A surface that mixes greasy side chains with charged ones poses an awkward chemical problem: a binder has to cover the nonpolar parts without stripping water from a charge and leaving it unpartnered. The site considered here, on a DUF1844 domain-containing protein from a Planctomycetota bacterium, was such a surface, built from helices and a stretch of loop. The binder was a nanobody of 120 residues.

Target sequence: MTDEEKTAADAPLPGGNFRLFVQKLGYQALISMGLLDNPITNERSSNLSHAESIIDDLRMLRDKTAGNLEKDEKEHIEKVVSDLQHHFVTLQQKAGSES

Starting nanobody: QVQLQESGGGLVQPGGSLRLSCAASGSISDIYIMGWYRQDPGKGRELVALILKVFLTQYAGSVKGRFTISRDNAKNTVYLEMSSLKPEDTAVYYCNARSLSRRRGVEDFWGQGTQVTVSS

Backbone model:
Amino acid sequence: MTDEEKTAADAPLPGGNFRLFVQKLGYQALISMGLLDNPITNERSSNLSHAESIIDDLRMLRDKTAGNLEKDEKEHIEKVVSDLQHHFVTLQQKAGSES
Amino acid sequence: QVQLQESGGGLVQPGGSLRLSCAASGSISDIYIMGWYRQDPGKGRELVALILKVFLTQYAGSVKGRFTISRDNAKNTVYLEMSSLKPEDTAVYYCNARSLSRRRGVEDFWGQGTQVTVSS
């Protein structure tokens, strides 16, 4: 009996456990930016300091793993970091331009 | 300003397959996520699957291994491939798109819904 968890986790997710971890952090950053609903409350709320901390963690992970990633893993984390940084800046600029 | 056109619902036997499509048009450049939700009468909408611009995907536990979300960026279209369908999958399926812009912030857009019925 190999596990109902592995069966559910066997959905086509390229990049193995590294990609899944990057997805988890990216998801948490989006929730913290108010871009995805909080799964407990089903509402959006934001904590940009927390989101920035998660994005910083992803940048650190990208840098520390440089040279040790498969091509698809490297491309994935680079795109995740880039898109999260873009969203973060957009949110900062929206707040700044409103003042 | 974003219009979502869903298609592909219908009546199917248990164990069957359907493919839902959702085409986005209008002011689509700021969309960062698209997804599918479903709703039984008298209940709130439940996330089925979502896909982000950065190819992050997430599935409800009840559909993992049976449903696949995918995206055709050239057509601005998101698909939900549903297989091994069960009577419990019977619901109205709604496409969702969410955008982020500097001026308007976060906005949600919804399709009209498409009925999926799985009957024995």

Every structure and every verdict on binding came from computation, with nothing tested at the bench. Residues are numbered sequentially along each chain, not by an antibody convention. In each round a script made one or more swaps in the best nanobody so far, called the parent sequence, and the result was compared with that parent.

Round 1 changed tyrosine 32 to arginine in CDR1, leucine 52 to tyrosine in CDR2 and aspartate 108 to asparagine in CDR3. On the target, Tyr32 had hydrogen-bonded to the Leu35 backbone and rested against Leu35 and His87, Leu52 had touched Leu30, and Asp108 had formed a salt bridge with Arg44. The variant ranked far lower and was dropped. It could not be placed reliably on the target, so there were no new contacts to read. Disturbing several anchors at once may have been too much, but no single swap could be blamed.

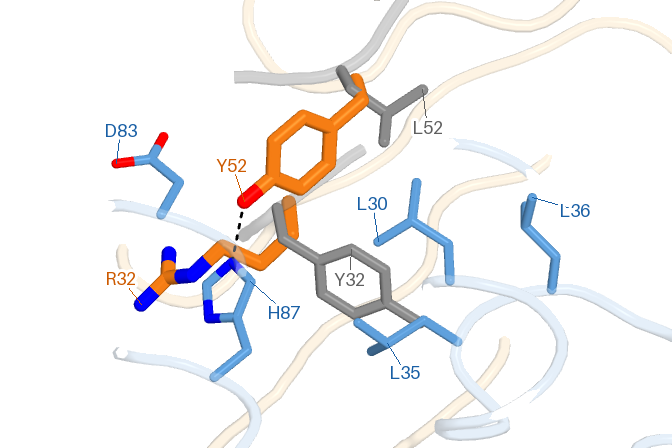
Leucine 52 to tyrosine and tyrosine 32 to arginine, with old side chains gray, new ones orange, and target residues including Leu30, Leu35 and His87 blue. The close-ups each come from a single predicted structure, whose polar contacts are dashed; the text follows the consensus of the predictions, so the two can differ.

Round 2 took phenylalanine 55 to tryptophan and glutamine 58 to isoleucine, both in CDR2. Phe55 had only grazed the target's Arg19 and Lys79, while Gln58 had lain against its Tyr27 and hydrogen-bonded to it. Predicted affinity rose, and this became the parent sequence. Trp55 settled against the target's Gly26, Leu30, Val80, Asp83 and Leu84 and hydrogen-bonded to Asp83; Ile58 kept the Tyr27 contact without the hydrogen bond. An indole offers both a broad nonpolar face and an NH donor, which plausibly suited this patch, although the round did not separate the swaps.

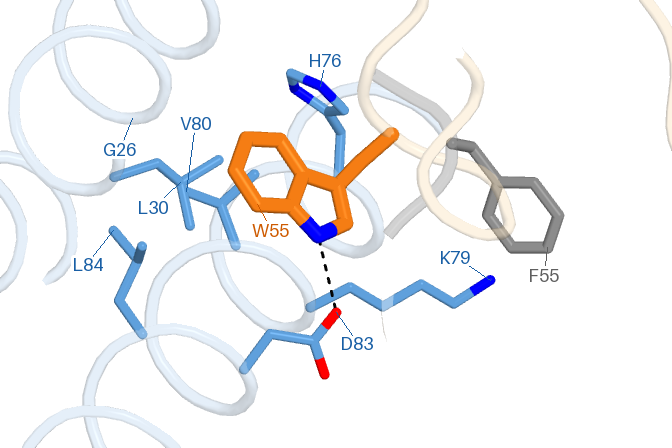
Phenylalanine 55 to tryptophan, among the target's Gly26, Leu30, Val80, Asp83 and Leu84.

In round 3, lysine 53 went to serine at a CDR2 position with no consistent target contact. The ranking hardly moved, and the lysine stayed. Ser53 just reached the target's Lys79 and Asp83, and the binder's Ile33 leaned on the target's Leu36, apparently too little to matter.

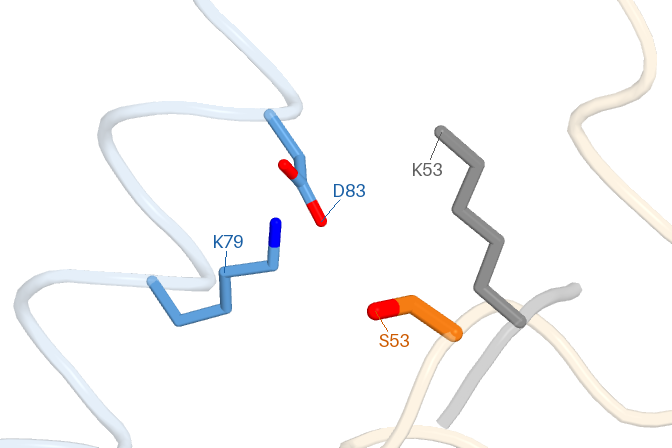
Lysine 53 to serine, near the target's Lys79 and Asp83.

Round 4 changed isoleucine 28 to threonine in CDR1, where the isoleucine had made no lasting contact. The predicted effect was neutral, and the swap was not kept. Thr28 also stayed clear of the target. The salt bridge from the binder's Arg98 to the target's Asp37 disappeared, with no evident cost.

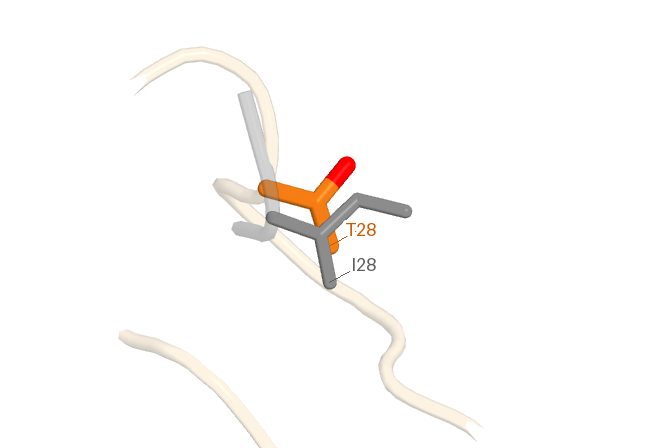
Isoleucine 28 to threonine, with no target residue near enough to draw.

Round 5 turned valine 106 to threonine in CDR3. In this parent the valine had brushed the target's Gly34, Leu35 and Arg44. Predicted affinity held level, so the parent stood. Thr106 merely skimmed Leu35, and the binder's Arg98 again lost its bridge to Asp37. A side chain of similar shape probably served equally well at so light a contact.

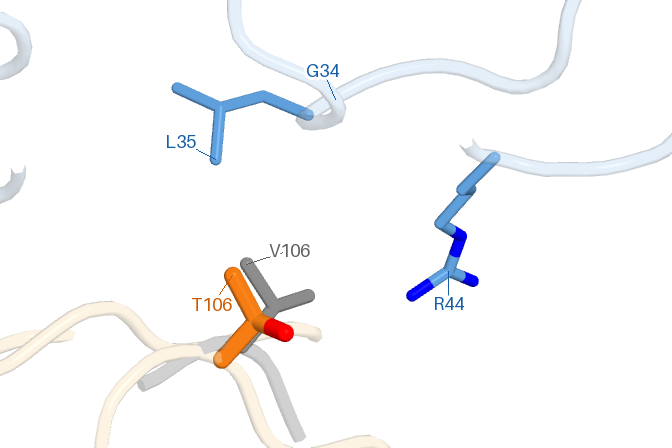
Valine 106 to threonine, beside the target's Gly34, Leu35 and Arg44.

Round 6 moved isoleucine 33 to leucine in CDR1, where the isoleucine had lightly touched the target's Leu36. By the model, the variant was more likely to bind, and it became the parent sequence. Leu33 made slight contact with both Leu35 and Leu36. Shifting the branch point away from the backbone may have improved the fit to this nonpolar loop, though such faint contacts explained little.

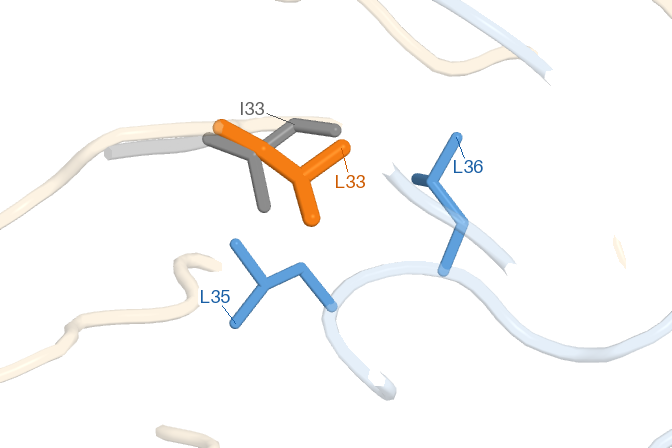
Isoleucine 33 to leucine, next to the target's Leu35 and Leu36.

Round 7 enlarged the same position, leucine 33 to phenylalanine, replacing that light touch on the target's Leu35 and Leu36. The design ranked lower, and leucine was retained. Phe33 pressed more fully on Leu36, and the binder's Val106 gained contact with the target's Arg44. More contact was evidently not enough; perhaps a rigid ring fitted less comfortably than leucine.

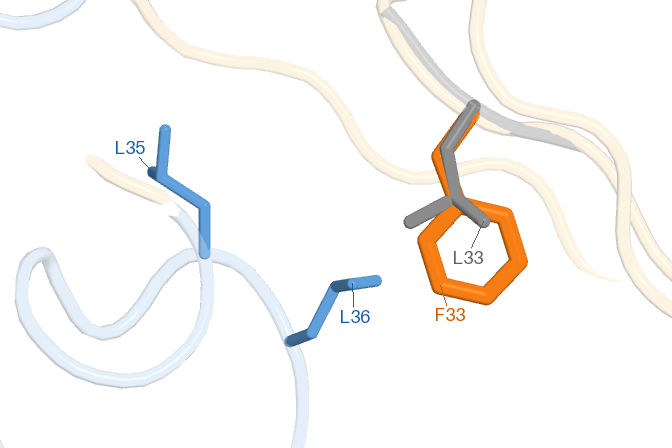
Leucine 33 to phenylalanine, facing the target's Leu35 and Leu36.

Round 8 changed arginine 103 to serine in CDR3, removing a side chain that had grazed the target's Lys94. Predicted affinity was essentially unchanged, and the swap was set aside. Ser103 made no regular contact, suggesting that this position contributed little.

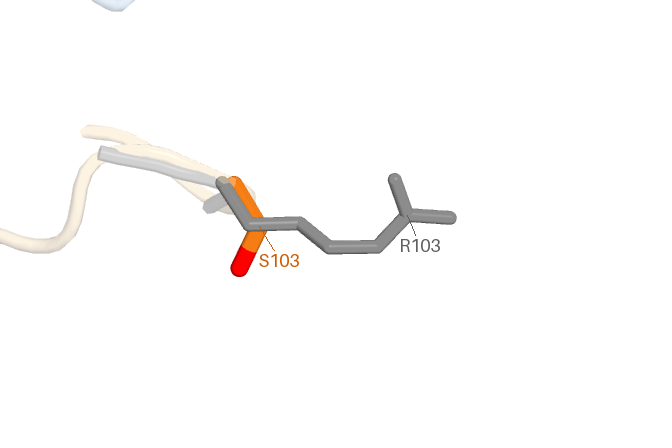
Arginine 103 to serine, with no target residue close enough to show.

In round 9, serine 101 went to leucine in CDR3. The serine had sat at the edge of the target's Thr90 and Lys94. The predicted effect was negative, and the parent remained. Leu101 only brushed Lys94, although elsewhere the binder's Trp55 and Val106 gained contact with Asp83 and Arg44, respectively. The larger, greasier side chain probably found nothing to bury itself against.

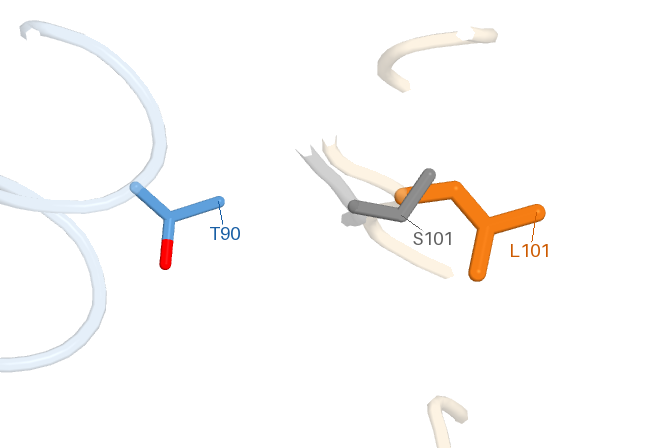
Serine 101 to leucine, near the target's Thr90.

Round 10 tried serine 101 to threonine, at the same fringe of the target's Thr90 and Lys94. It ranked level with the parent and was not adopted. Thr101 preserved both light contacts, and the binder's Trp55 picked up the target's Lys79. Taken with round 9, this suggested that a small polar residue suited the position.

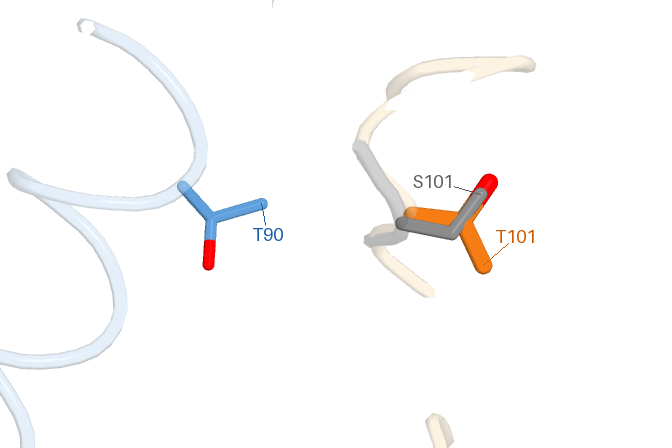
Serine 101 to threonine, beside the target's Thr90.

Round 11 combined leucine 52 to phenylalanine, valine 54 to aspartate and arginine 102 to valine. The old residues had lain against the target's Leu30, Lys79 and Gln93, respectively. Predicted affinity rose, and all three passed into the parent sequence. Phe52 spanned Leu30 and His87, Asp54 formed a salt bridge with Lys79 while sitting near the like-charged Asp83, and Val102 touched Gln93 and Lys94. The binder's Lys53 also met Asp83, and its Val106 met Arg44. Wider aromatic cover, a new ion pair or less positive charge near Lys94 could each have helped.

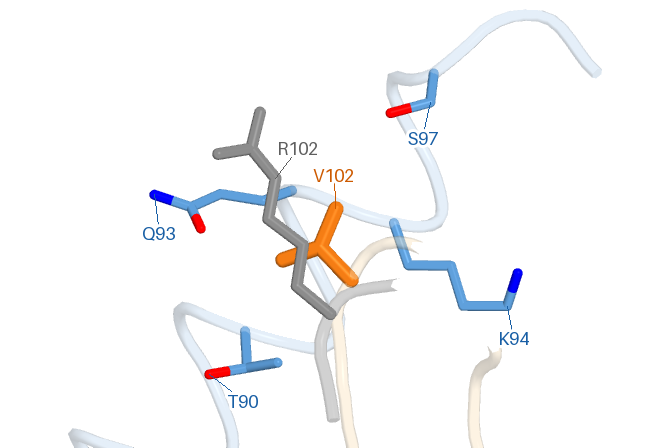
Arginine 102 to valine, with the target's Thr90, Gln93, Lys94 and Ser97.

Round 12 changed leucine 33 to valine, phenylalanine 52 to isoleucine and arginine 98 to leucine. On the target, Leu33 had contacted Leu36, and Phe52 had covered Leu30 and His87. Arg98, in CDR3, had bonded to the Leu35 backbone and paired with Asp37, despite lying near the positive Arg44. The variant was less likely to bind, by the model, and was discarded. Val33 hardly reached Leu36, Ile52 shifted onto Leu36, and Leu98 lay against Arg44, which the binder's Val106 released. Trp55 added contacts with the target's Gln23 and Asp83, but these presumably could not offset the lost polar bonds and aromatic cover.

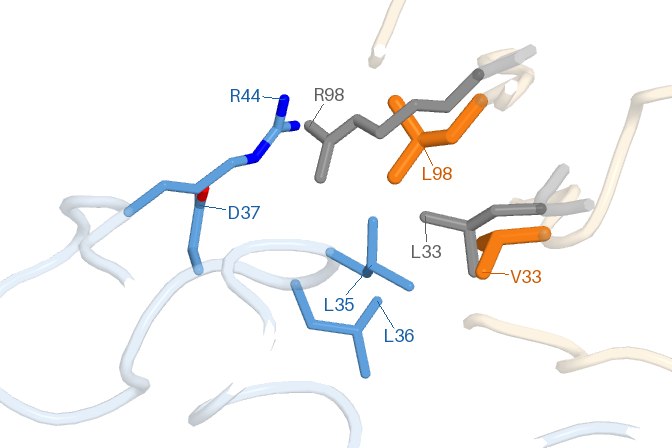
Arginine 98 to leucine and leucine 33 to valine, by the target's Leu35, Leu36, Asp37 and Arg44.

Round 13 brought tyrosine 32 to leucine, tryptophan 55 to phenylalanine and valine 102 to serine. Tyr32 had held the target's Leu35 and His87, Trp55 had filled the patch around Leu30 and Leu84 while bonding to Asp83, and Val102 had touched Gln93 and Lys94. Predicted affinity fell steeply, and the parent stood. Leu32 kept the nonpolar contacts but lost the hydrogen bond to the Leu35 backbone. Phe55 lay on Lys79, Val80 and Asp83 with no hydrogen bond, and Ser102 only skimmed Thr90, Gln93 and Lys94. Any of these losses could have contributed.

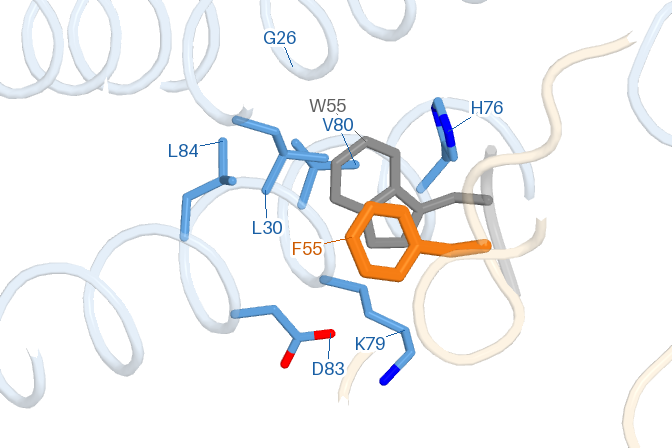
Tryptophan 55 to phenylalanine, among the target's Leu30, Lys79, Val80, Asp83 and Leu84.

Round 14 paired leucine 33 to phenylalanine with glycine 105 to aspartate in CDR3. Leu33 had rested on the target's Leu36, and Gly105 had just met its Lys94. This ranked lower and was not carried forward. Phe33 still touched Leu36, while Asp105 formed a salt bridge with Lys94 but came near the target's Glu98. CDR3 seemed to shift toward Lys94: the binder's Ser101 and Val102 made backbone hydrogen bonds to it, while Leu100 gave up Leu35 and His87 and Val102 left Gln93. That may have been a poor trade, though Phe33 had already been unfavorable alone.

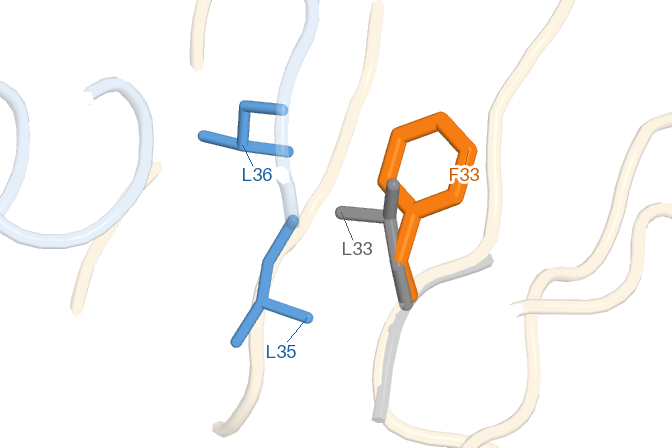
Leucine 33 to phenylalanine, alongside the target's Leu35 and Leu36.

Round 15 changed glutamate 107 to glutamine, at a CDR3 position that had not engaged the target. The predicted effect was negligible, and the glutamate stayed. Gln107 was equally detached, so the lost charge probably went unfelt at the interface.

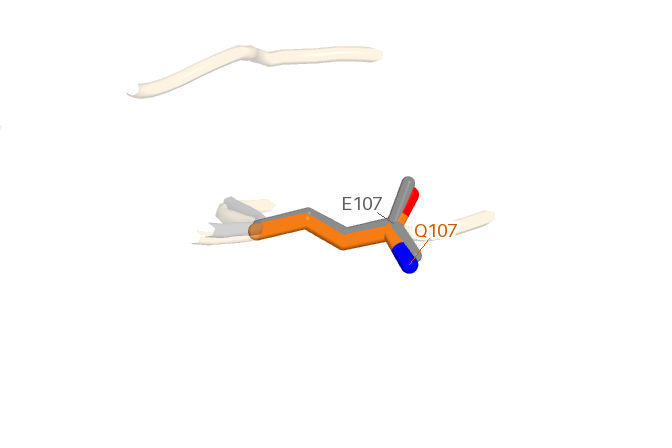
Glutamate 107 to glutamine, with no target residue within drawing range.

Round 16 took tyrosine 59 to phenylalanine in CDR2 and arginine 104 to lysine in CDR3. Tyr59 had lacked a regular partner, and Arg104 had grazed the target's Lys94. The ranking stayed about even, and neither swap was kept. Both replacements behaved like their predecessors, as might be expected of conservative changes at the margin.

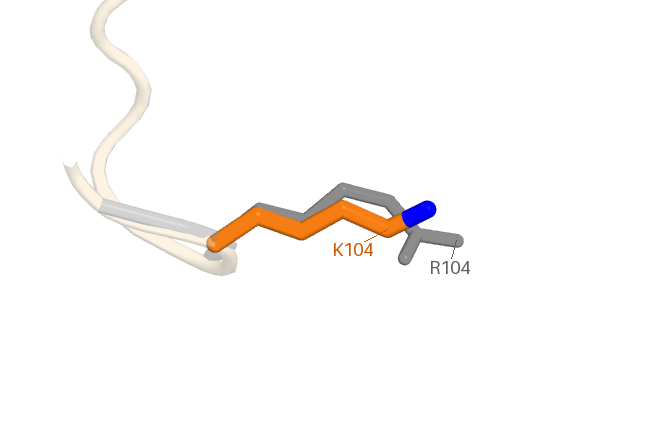
Arginine 104 to lysine, with no target residue near enough to appear.

Round 17 returned to lysine 53 to serine, with the lysine now lying against the target's Asp83. Predicted affinity rose, and the variant became the parent sequence. Ser53 hydrogen-bonded to Asp83. The binder's Asp54 traded its salt bridge with the target's Lys79 for simple contact and was no longer close to Asp83, while Trp55 extended to Gln23 and His76. The same swap had been neutral in round 3, so its value seemed to depend on context, perhaps on the neighboring Phe52 and Asp54 acquired since.

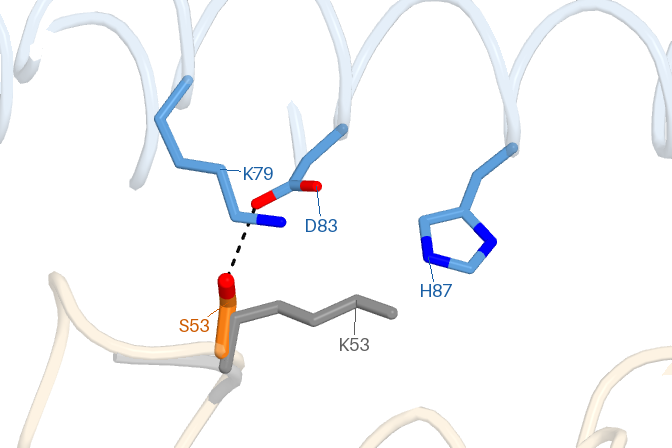
Lysine 53 to serine, with the target's Lys79, Asp83 and His87.

Round 18 made tryptophan 55 to phenylalanine on its own. Trp55 had been touching the target's Gln23, Gly26, His76, Val80 and Leu84 and hydrogen-bonding to Asp83. The predicted effect was strongly negative, so tryptophan remained. Phe55 held only Val80, and the binder's Asp54 lost Lys79. The smaller ring, lacking a donor, apparently could neither fill the patch nor satisfy Asp83. This isolated result suggested that position 55 also mattered in rounds 2 and 13.

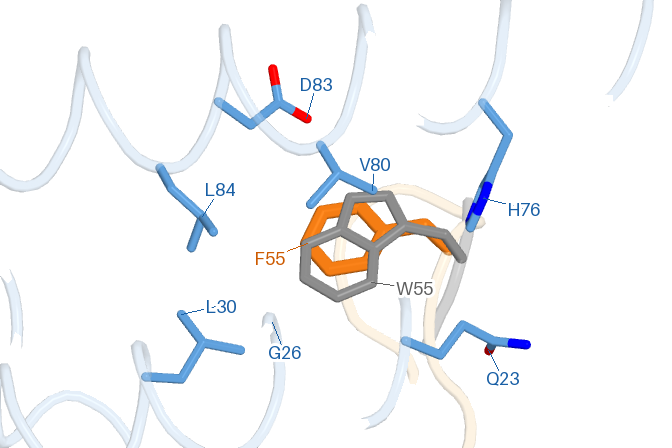
Tryptophan 55 to phenylalanine, amid the target's Gln23, Gly26, His76, Val80, Asp83 and Leu84.

The best design was that of round 17, which ranked far higher than the start and had a confidently predicted interface. It carried Leu33, Phe52, Ser53, Asp54, Trp55, Ile58 and Val102.

Final nanobody: QVQLQESGGGLVQPGGSLRLSCAASGSISDIYLMGWYRQDPGKGRELVALIFSDWLTIYAGSVKGRFTISRDNAKNTVYLEMSSLKPEDTAVYYCNARSLSVRRGVEDFWGQGTQVTVSS

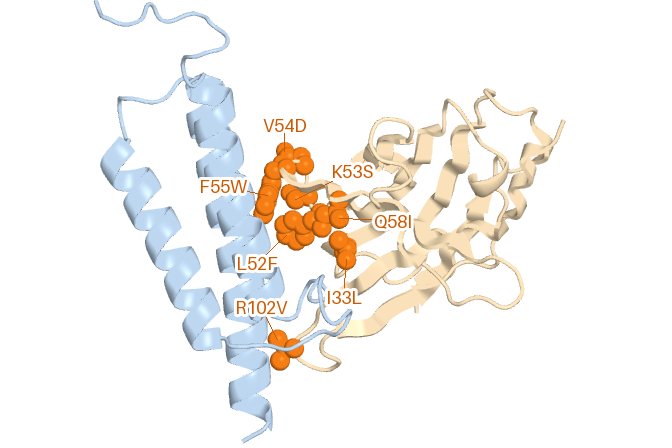
The whole final complex, with the target pale blue, the binder pale orange and the side chains that differ from the start as orange spheres.

What the predictions favored most clearly was tryptophan at binder position 55, spread across the target's helical patch at Gly26, Val80 and Leu84 and donating a hydrogen bond to Asp83. They also favored a small hydroxyl at 53 to share that aspartate, given the final neighbors, and leucine at 33 against the target's Leu36. Phe52, Asp54, Ile58 and Val102 arrived in favorable combinations, so their individual worth stayed uncertain.

The rest of the modelled interface relied on inherited residues, most never tested alone. The binder's Tyr32 and Arg98 gave hydrogen bonds to the target's Leu35 backbone, Arg98 and Asp108 paired with its Asp37 and Arg44, Leu56 met its Gln23 and Tyr27, and Leu100 covered its Leu35, His87, Thr90 and Leu91. The predictions argued against phenylalanine at 33 or 55, a bulky nonpolar residue at 101, and combinations that removed Tyr32 or Arg98 or drew Leu100 from its seat. The swaps tried at 28, 59, 103, 104, 106 and 107 made little predicted difference.